Side-chain changes in a minibinder against RimM

The starting design is a 63-residue helical minibinder that lays its second and third helices across loops and strands of ribosome maturation factor RimM from Bacteriovoracales. All structures and binding effects here are predictions, not measurements, and may be mistaken.

Target sequence: MKENKLIELGTCAKPHGIKGAFSLHLESGDESILEAGMKLTLYPLSEKSCIDKEGEVVEIQKISVGNKTIAEFKGIADRNKVEAMIPFKICIDRSEFPEADDDEYYISDLIGLEVYEYETEVHLGRISKYYENSVQIILVISGKKPFEVPFVEHFVPDVDVEAGKIWVVVPEVI

Starting binder: QSQAELRRMMARAVSRYPPGAFEVAEEGLFAYIYYLYVKYGPLSDEQIERYVAWYARSRARRR

In silico complex, binder last:
């Protein structure tokens, strides 16, 4: 059974157009999987938002993912409703993701994994988050000595999501 | 400093090594150099030489 895990995808603070579309700001690395029919859970980011602070589920009616991500949700078709809902945080239940092959995983699956140094097996901490620069994904490790690694084979030689472990080579800093 | 400039600087530093020293690892090397550039700002040829040397040693230890 898949774990009941909400993945934070980003935020929305702006409407798009007059027909009930939203201009989303997504930085998850996995947002390309989003398509019509998937359900998102929204949380208000201010008291101005009409969204229930326990979270409200919406279903994607249309979405265009790219440099600008524009979405429409079922039952939300006018700008006044959109403005009443913003600003909000956007989450997705991990179960909404298509099943990955046995030897594949989503980048968001890396959050929380225990981090070990590849050659020594010394425990270094946990993956706390990740972000993109214009070229690559960077993993952020929390622990006694926090650090970052580029998510490429040299620096991340092995990943075992099922065991909850990831092995890294700590980059030399100046 | 652009990605193209960084790649040219990296190529100069790599040229000091035997052919094939970085064959399949070149994109990993660029990822490292670029990460350092984004994190610490513009890099000199001397800095890139030191980082390339470290990368080469790190790669040699992995077999």
């Amino acid at each position: 059974m898949k774990e009941n895990k909400l993945i934070e995808l980003g935020t929305c603070a702006k409407p798009h157009g007059i027909k009930g579309a939203f201009s989303l700001h997504l930085e998850s690395g996995d947002e390309s999987i989003l398509e019509a029919g998937m359900k998102l859970t929204l949380y208000p980011l201010s008291e101005k938002s009409c969204i229930d602070k326990e979270g409200e589920v919406v279903e994607i009616q249309k979405i265009s993912v790219g440099n600008k991500t524009i979405a429409e949700f079922k039952g939300i078709a006018d700008r006044n409703k959109v403005e009443a809902m913003i600003p909000f945080k956007i989450c997705i239940d991990r179960s909404e993701f298509p099943e990955a092959d046995d030897d594949e995983y989503y980048i968001s699956d890396l959050i929380g994994l225990e981090v070990y140094e590849y050659e020594t097996e010394v425990h270094l901490g946990r993956i706390s988050k990740y972000y993109e620069n214009s070229v690559q994904i960077i993993l952020v490790i929390s622990g006694k000595k926090p650090f970052e690694v580029p998510f490429v084979e040299h620096f991340v030689p092995d990943v075992d999501v099922e065991a909850g472990k990831i092995w890294v080579v700590v980059p030399e800093v100046i | 400093q652009s990605q193209a400039e960084l790649r040219r600087m990296m190529a100069r530093a790599v040229s000091r090594y035997p052919p094939g020293a970085f064959e399949v690892a070149e994109e990993g090397l660029f990822a490292y150099i670029y990460y350092l550039y984004v994190k610490y700002g513009p890099l000199s040829d001397e800095q890139i030489e030191r980082y390339v040397a470290w990368y080469a040693r790190s790669r040699a230890r992995r077999r």

Binder helix 2 runs past target Val135, Glu148 and Pro150, while helix 3 covers target His154 and Phe155. Both reach the target's tail, which ends at Ile174. Residues numbered above 100 always belong to the target, the others to the binder. Each variant is compared with its parent, the best design so far.

The first variant combines Ile33Val and Arg59Leu. Ile33, on helix 2, has no stable target contact, and Arg59, on helix 3, only grazes target His154. The modelled interaction gets stronger, and this becomes the parent. Val33 stays out of contact, Leu59 rests against His154, and Arg61 now meets target Glu119. Leucine may offer the histidine ring a better nonpolar surface, though neither mutation is tested alone.

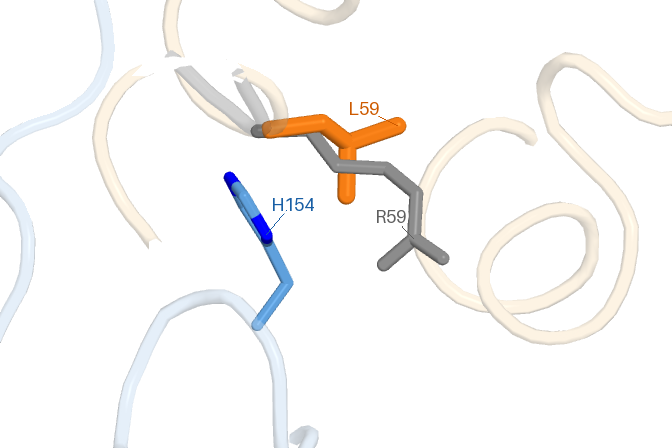
Arg59Leu beside target His154, with the old side chain gray, the new one orange and the target blue. Throughout, dashed lines are the polar contacts of just the one model drawn; the text counts only contacts that most of the models share.

Gly28Leu adds a side chain where helix 2 just brushes target Val152 and Phe155. The variant is far inferior by the score, and the model cannot place it reliably. A bulky, nonpolar group may not fit this close approach.

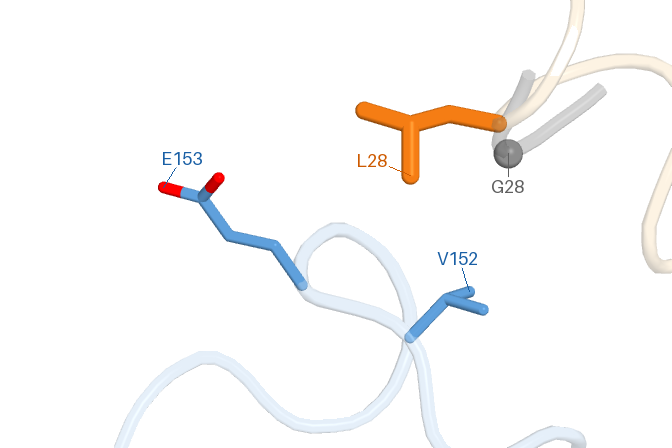
Gly28Leu near target Val152 and Glu153.

Leu36Val shortens a helix 2 residue touching target Val173, while Arg61His replaces a helix 3 arginine that forms a salt bridge with Glu119. Together they are predicted to impair binding. Val36 loses its contact, and His61 touches Glu119 without the salt bridge, so lost reach and lost charge could both contribute.

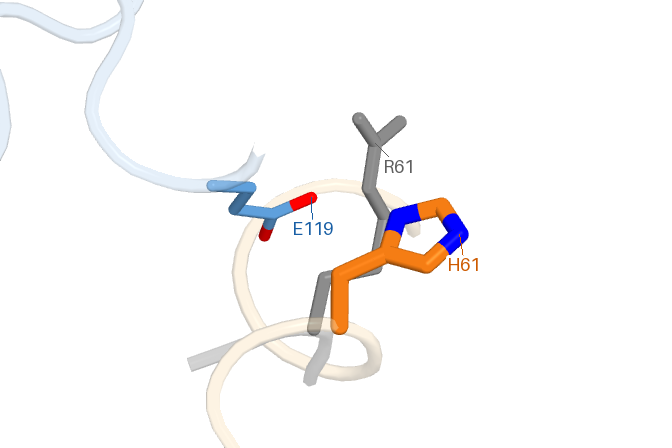
Arg61His beside target Glu119.

Next come Ala31Leu and Tyr55Glu. Ala31 sits against target Gln136 and Val152, and Tyr55 against His154 and Phe155. By the model, this variant is less likely to bind. Leu31 keeps alanine's contacts, including a backbone hydrogen bond to Gln136. Glu55 hydrogen-bonds to His154 but leaves Phe155. Binder Tyr51, Trp54 and Ser58 also lose their respective contacts with Ile174, Phe155 and His154, suggesting that helix 3 sits less snugly.

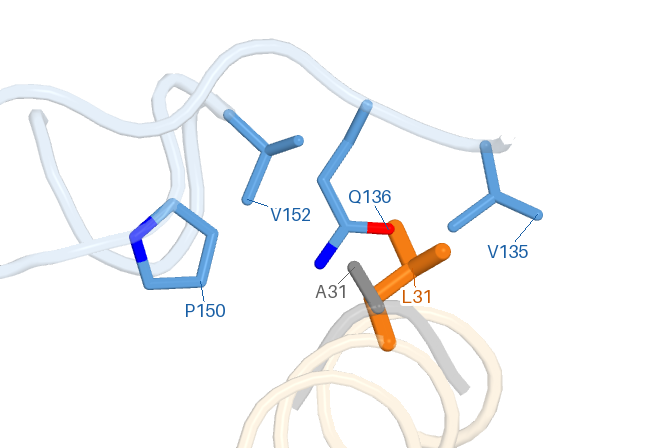
Ala31Leu among target Val135, Gln136, Pro150 and Val152.

Tyr55Phe removes the hydroxyl from the ring over His154 and Phe155. It is paired with Arg62Glu, near the end of helix 3, where arginine touches target Tyr118 and Pro157 and hydrogen-bonds to the backbone and side chain of His154. The modelled interaction gets weaker. Phe55 keeps the ring's contacts, but Glu62 only skims Glu119 and His154. The lost arginine network is the likelier cause, since glutamate cannot donate the same hydrogen bonds.

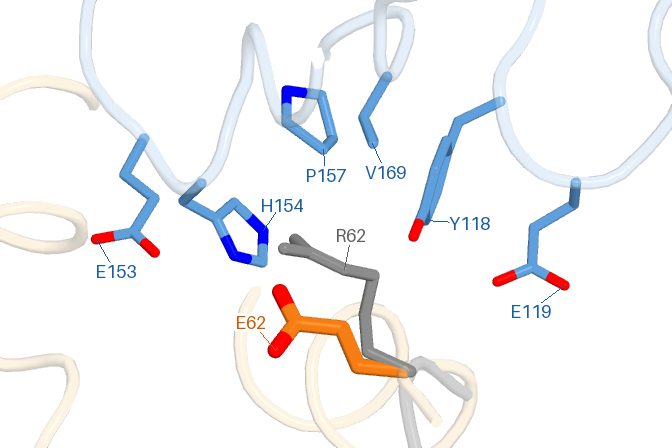
Arg62Glu with target Tyr118, Glu119, His154 and Pro157.

Arg61Tyr and Arg62Tyr put aromatic rings in place of the arginines that engage target Glu119 and His154. The pair is predicted to impair binding severely. No dependable pose emerges, but removing both positive charges beside an acidic residue is a plausible cost.

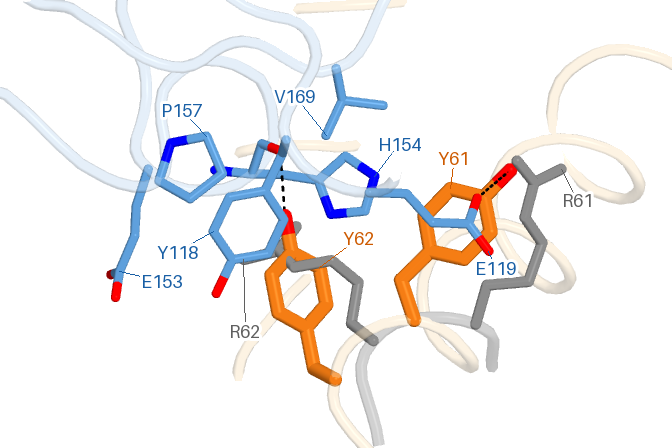
Arg61Tyr and Arg62Tyr near target Tyr118, Glu119 and His154.

Tyr34Phe comes with Arg62Lys. Tyr34, on helix 2, lies against target Asn133 and Val135 and hydrogen-bonds to Ser134, while Arg62 holds His154. The model finds this variant much less likely to bind and leaves its position uncertain. Even conservative mutations remove chemistry: phenylalanine lacks the hydroxyl, and lysine lacks arginine's flat, branched set of hydrogen-bond donors. Either loss may matter.

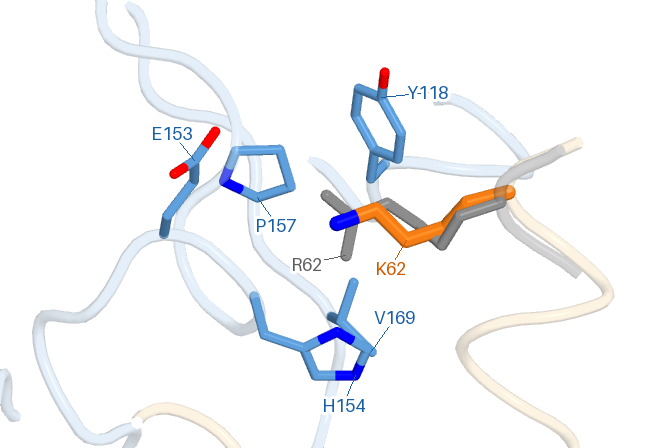
Arg62Lys near target Tyr118, His154 and Pro157.

Tyr34Val removes the ring lying along the target's Asn133 loop, and Lys39Tyr replaces helix 2's salt-bridge partner for Glu148. The modelled interaction gets much weaker, with no trustworthy placement. Helix 2 probably loses support at both sites.

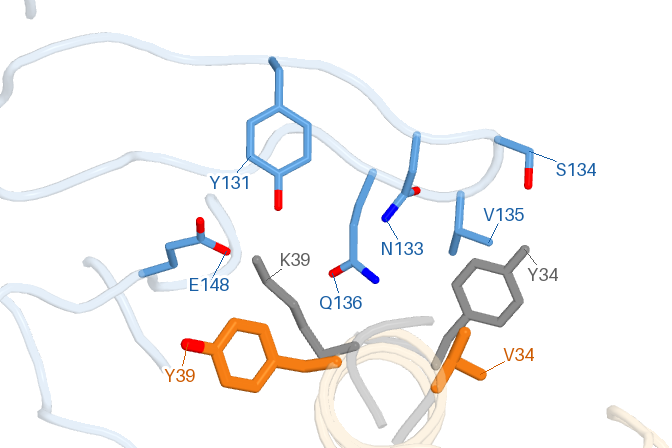
Tyr34Val and Lys39Tyr with target Asn133, Ser134, Val135 and Glu148.

Trp54Phe shrinks a helix 3 ring that spans target Phe155 and the stretch from Val169 to Glu172. It is inferior by the score. Phe54 still touches Phe155, Pro171 and Glu172 but misses Val169 and Val170, suggesting that this largely nonpolar patch rewards tryptophan's breadth.

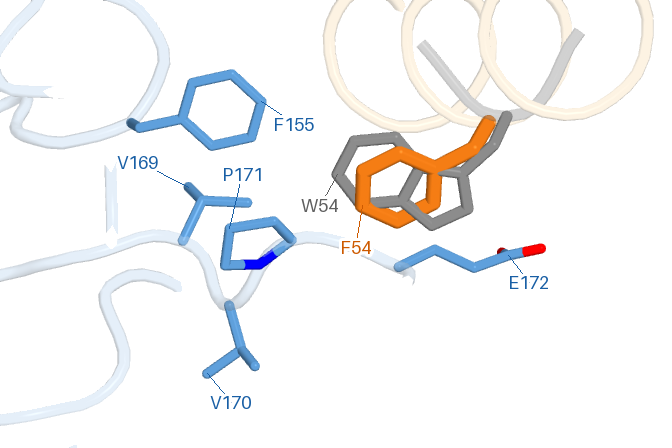
Trp54Phe with target Phe155 and Val169 through Glu172.

Arg50Trp changes a helix 3 residue that leans on target Ile174. Binding is predicted to suffer greatly, and the model settles on no clear pose. That modest original contact does not explain so large an effect.

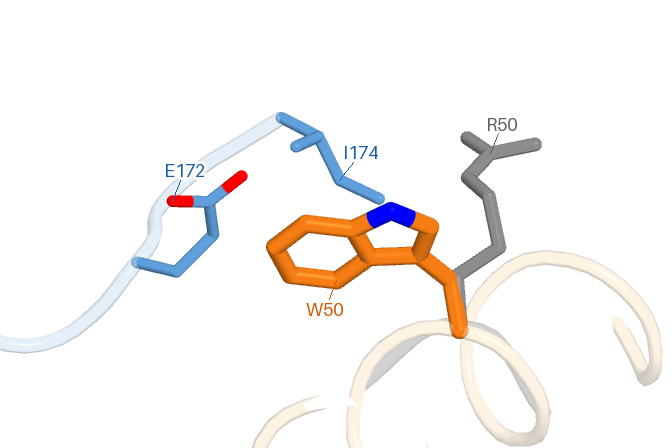
Arg50Trp, laid onto the parent's pose, near target Glu172 and Ile174.

Tyr35His alters the helix 2 ring that covers target strand residues Ile138, Glu148 and Pro150 and hydrogen-bonds to Glu148. The result is far inferior by the score and cannot be docked with confidence. A smaller, more polar ring may cover this surface poorly.

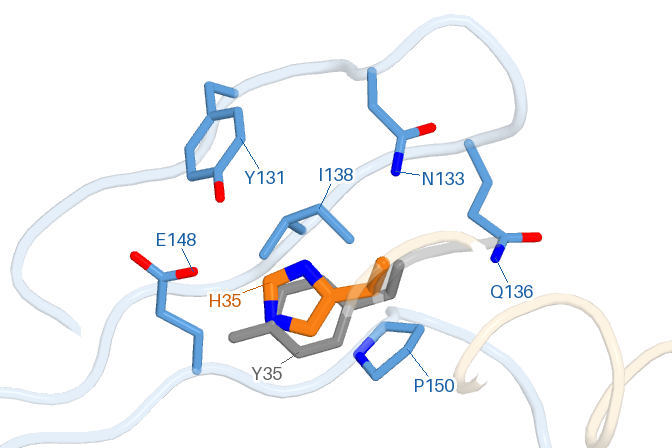
Tyr35His beside target Ile138, Glu148 and Pro150.

Tyr35Trp puts a larger ring at the same site over Ile138, Glu148 and Pro150. It is predicted to improve binding and is carried forward. Trp35 keeps those contacts and the Glu148 hydrogen bond, and also reaches Pro171 and Val173. Binder Tyr51 gains contact with Val173 and a hydrogen bond to the Ile174 backbone. The indole appears to bridge the target's strands and tail while still supplying a donor.

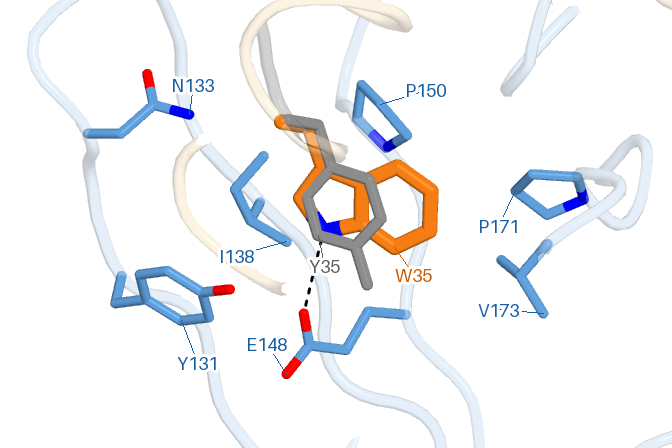
Tyr35Trp among target Ile138, Glu148, Pro150, Pro171 and Val173.

On this new parent, Tyr55Leu swaps the ring against target His154 and Phe155 for a branched aliphatic group. By the model, binding becomes far less likely, and no reliable pose is found. Those target rings may prefer a flat aromatic neighbour.

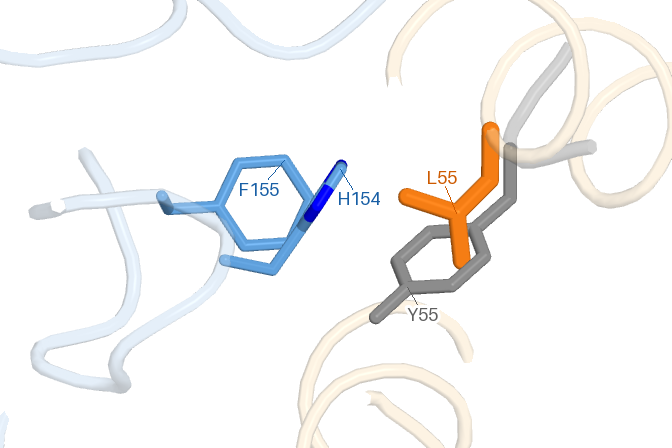
Tyr55Leu beside target His154 and Phe155.

Gly28Asp is combined with Tyr55Phe. Gly28 scarcely reaches target Val152 and Phe155, while Tyr55 rests on His154 and Phe155. The modelled interaction gets much stronger, and both mutations enter the parent. Asp28 contacts Val152 and His154 and hydrogen-bonds to the His154 backbone, and Phe55 preserves tyrosine's contacts. Aspartate can accept a backbone hydrogen bond, which may explain why it fares differently from leucine at position 28. Still, neither mutation is isolated, so the credit stays with the pair.

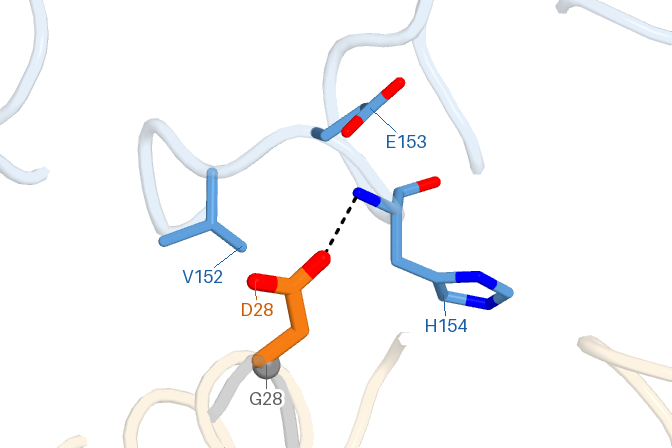
Gly28Asp with target Val152, Glu153 and His154.

Lys39Asn replaces the lysine paired with target Glu148 by a shorter, neutral residue. The score is essentially unchanged, and the parent is kept. Asn39 makes only glancing contact with Tyr131 and Glu148. Binder Gln3, on helix 1, loses a hydrogen bond to Ser134, and Trp54 leaves Val170. The salt bridge therefore seems dispensable in this parent.

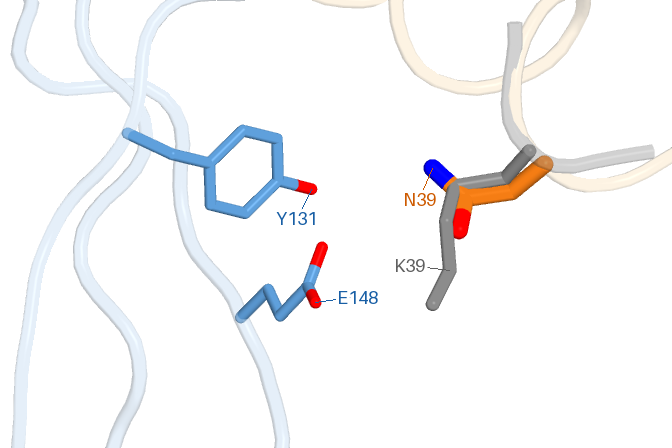
Lys39Asn near target Tyr131 and Glu148.

Leu36Phe and Leu59Gln change the leucines touching target Val173 and His154, respectively. The variant is inferior by the score. Both new residues keep those partners, and binder Val38 gains contact with Asn133, but Tyr40 and Tyr51 lose Val173 and Gln3 loses Ser134. Phenylalanine may crowd its neighbours, or glutamine may suit the histidine less well.

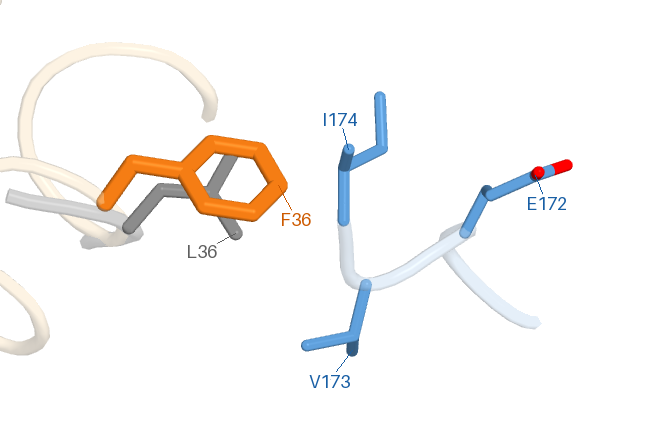
Leu36Phe beside target Glu172, Val173 and Ile174.

Tyr34Phe removes the hydroxyl from the residue bonded to target Ser134, and Arg61Glu reverses the charge resting against Glu119. Together they are predicted to impair binding sharply. Phe34 retains Asn133 and Val135 but loses the hydrogen bond, and Glu61 puts negative charge beside Glu119. Gln3 also loses Ser134, and Arg62 leaves Tyr118. Repulsion and lost hydrogen bonding could both be responsible.

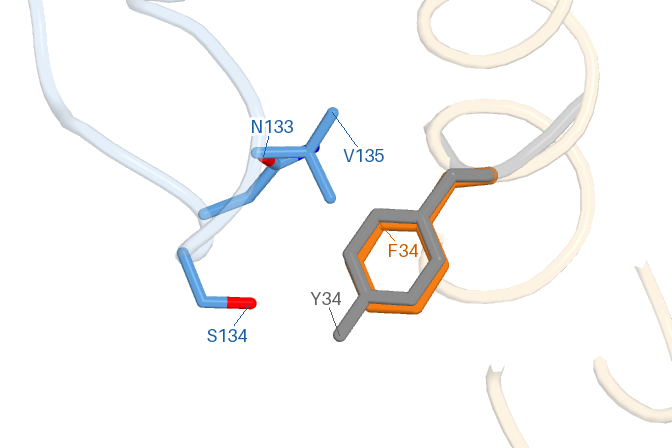
Tyr34Phe with target Asn133, Ser134 and Val135.

The best design overall carries Gly28Asp, Ile33Val, Tyr35Trp, Tyr55Phe and Arg59Leu. It is far superior to the start by the score, and its interface is confidently predicted.

Final binder: QSQAELRRMMARAVSRYPPGAFEVAEEDLFAYVYWLYVKYGPLSDEQIERYVAWFARSLARRR

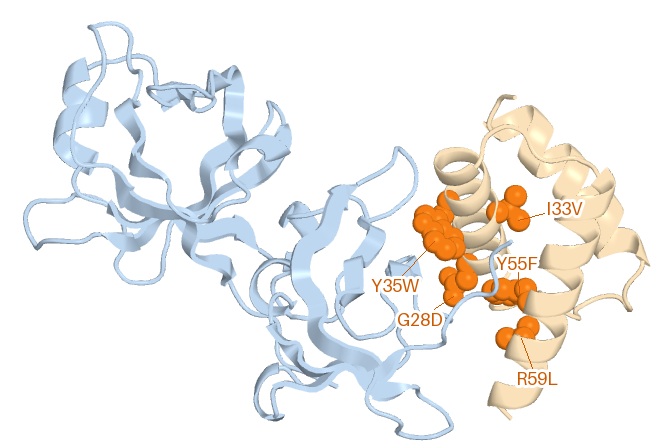
The whole final complex, with the target pale blue, the binder pale orange and side chains that differ from the start as orange spheres.

The predictions favor broad aromatic side chains at the heart of the interface: binder Trp35 between the target's strands and tail, Trp54 across Phe155 and the tail, and a ring at position 55 against His154 and Phe155. Leucines at 36 and 59 appear to suit target Val173 and His154.

Around this core, they favor well-placed polar groups, although the evidence comes from paired mutations: Asp28 and Arg62 bonding to target His154, Tyr34 bonding to Ser134, and Arg61 beside Glu119. Position 39 tolerates asparagine in place of lysine. The predictions argue against leucine at 28 or 55, smaller rings at 35 or 54, tryptophan at 50, and combinations that remove the Tyr34 hydroxyl or replace the arginines at 61 and 62.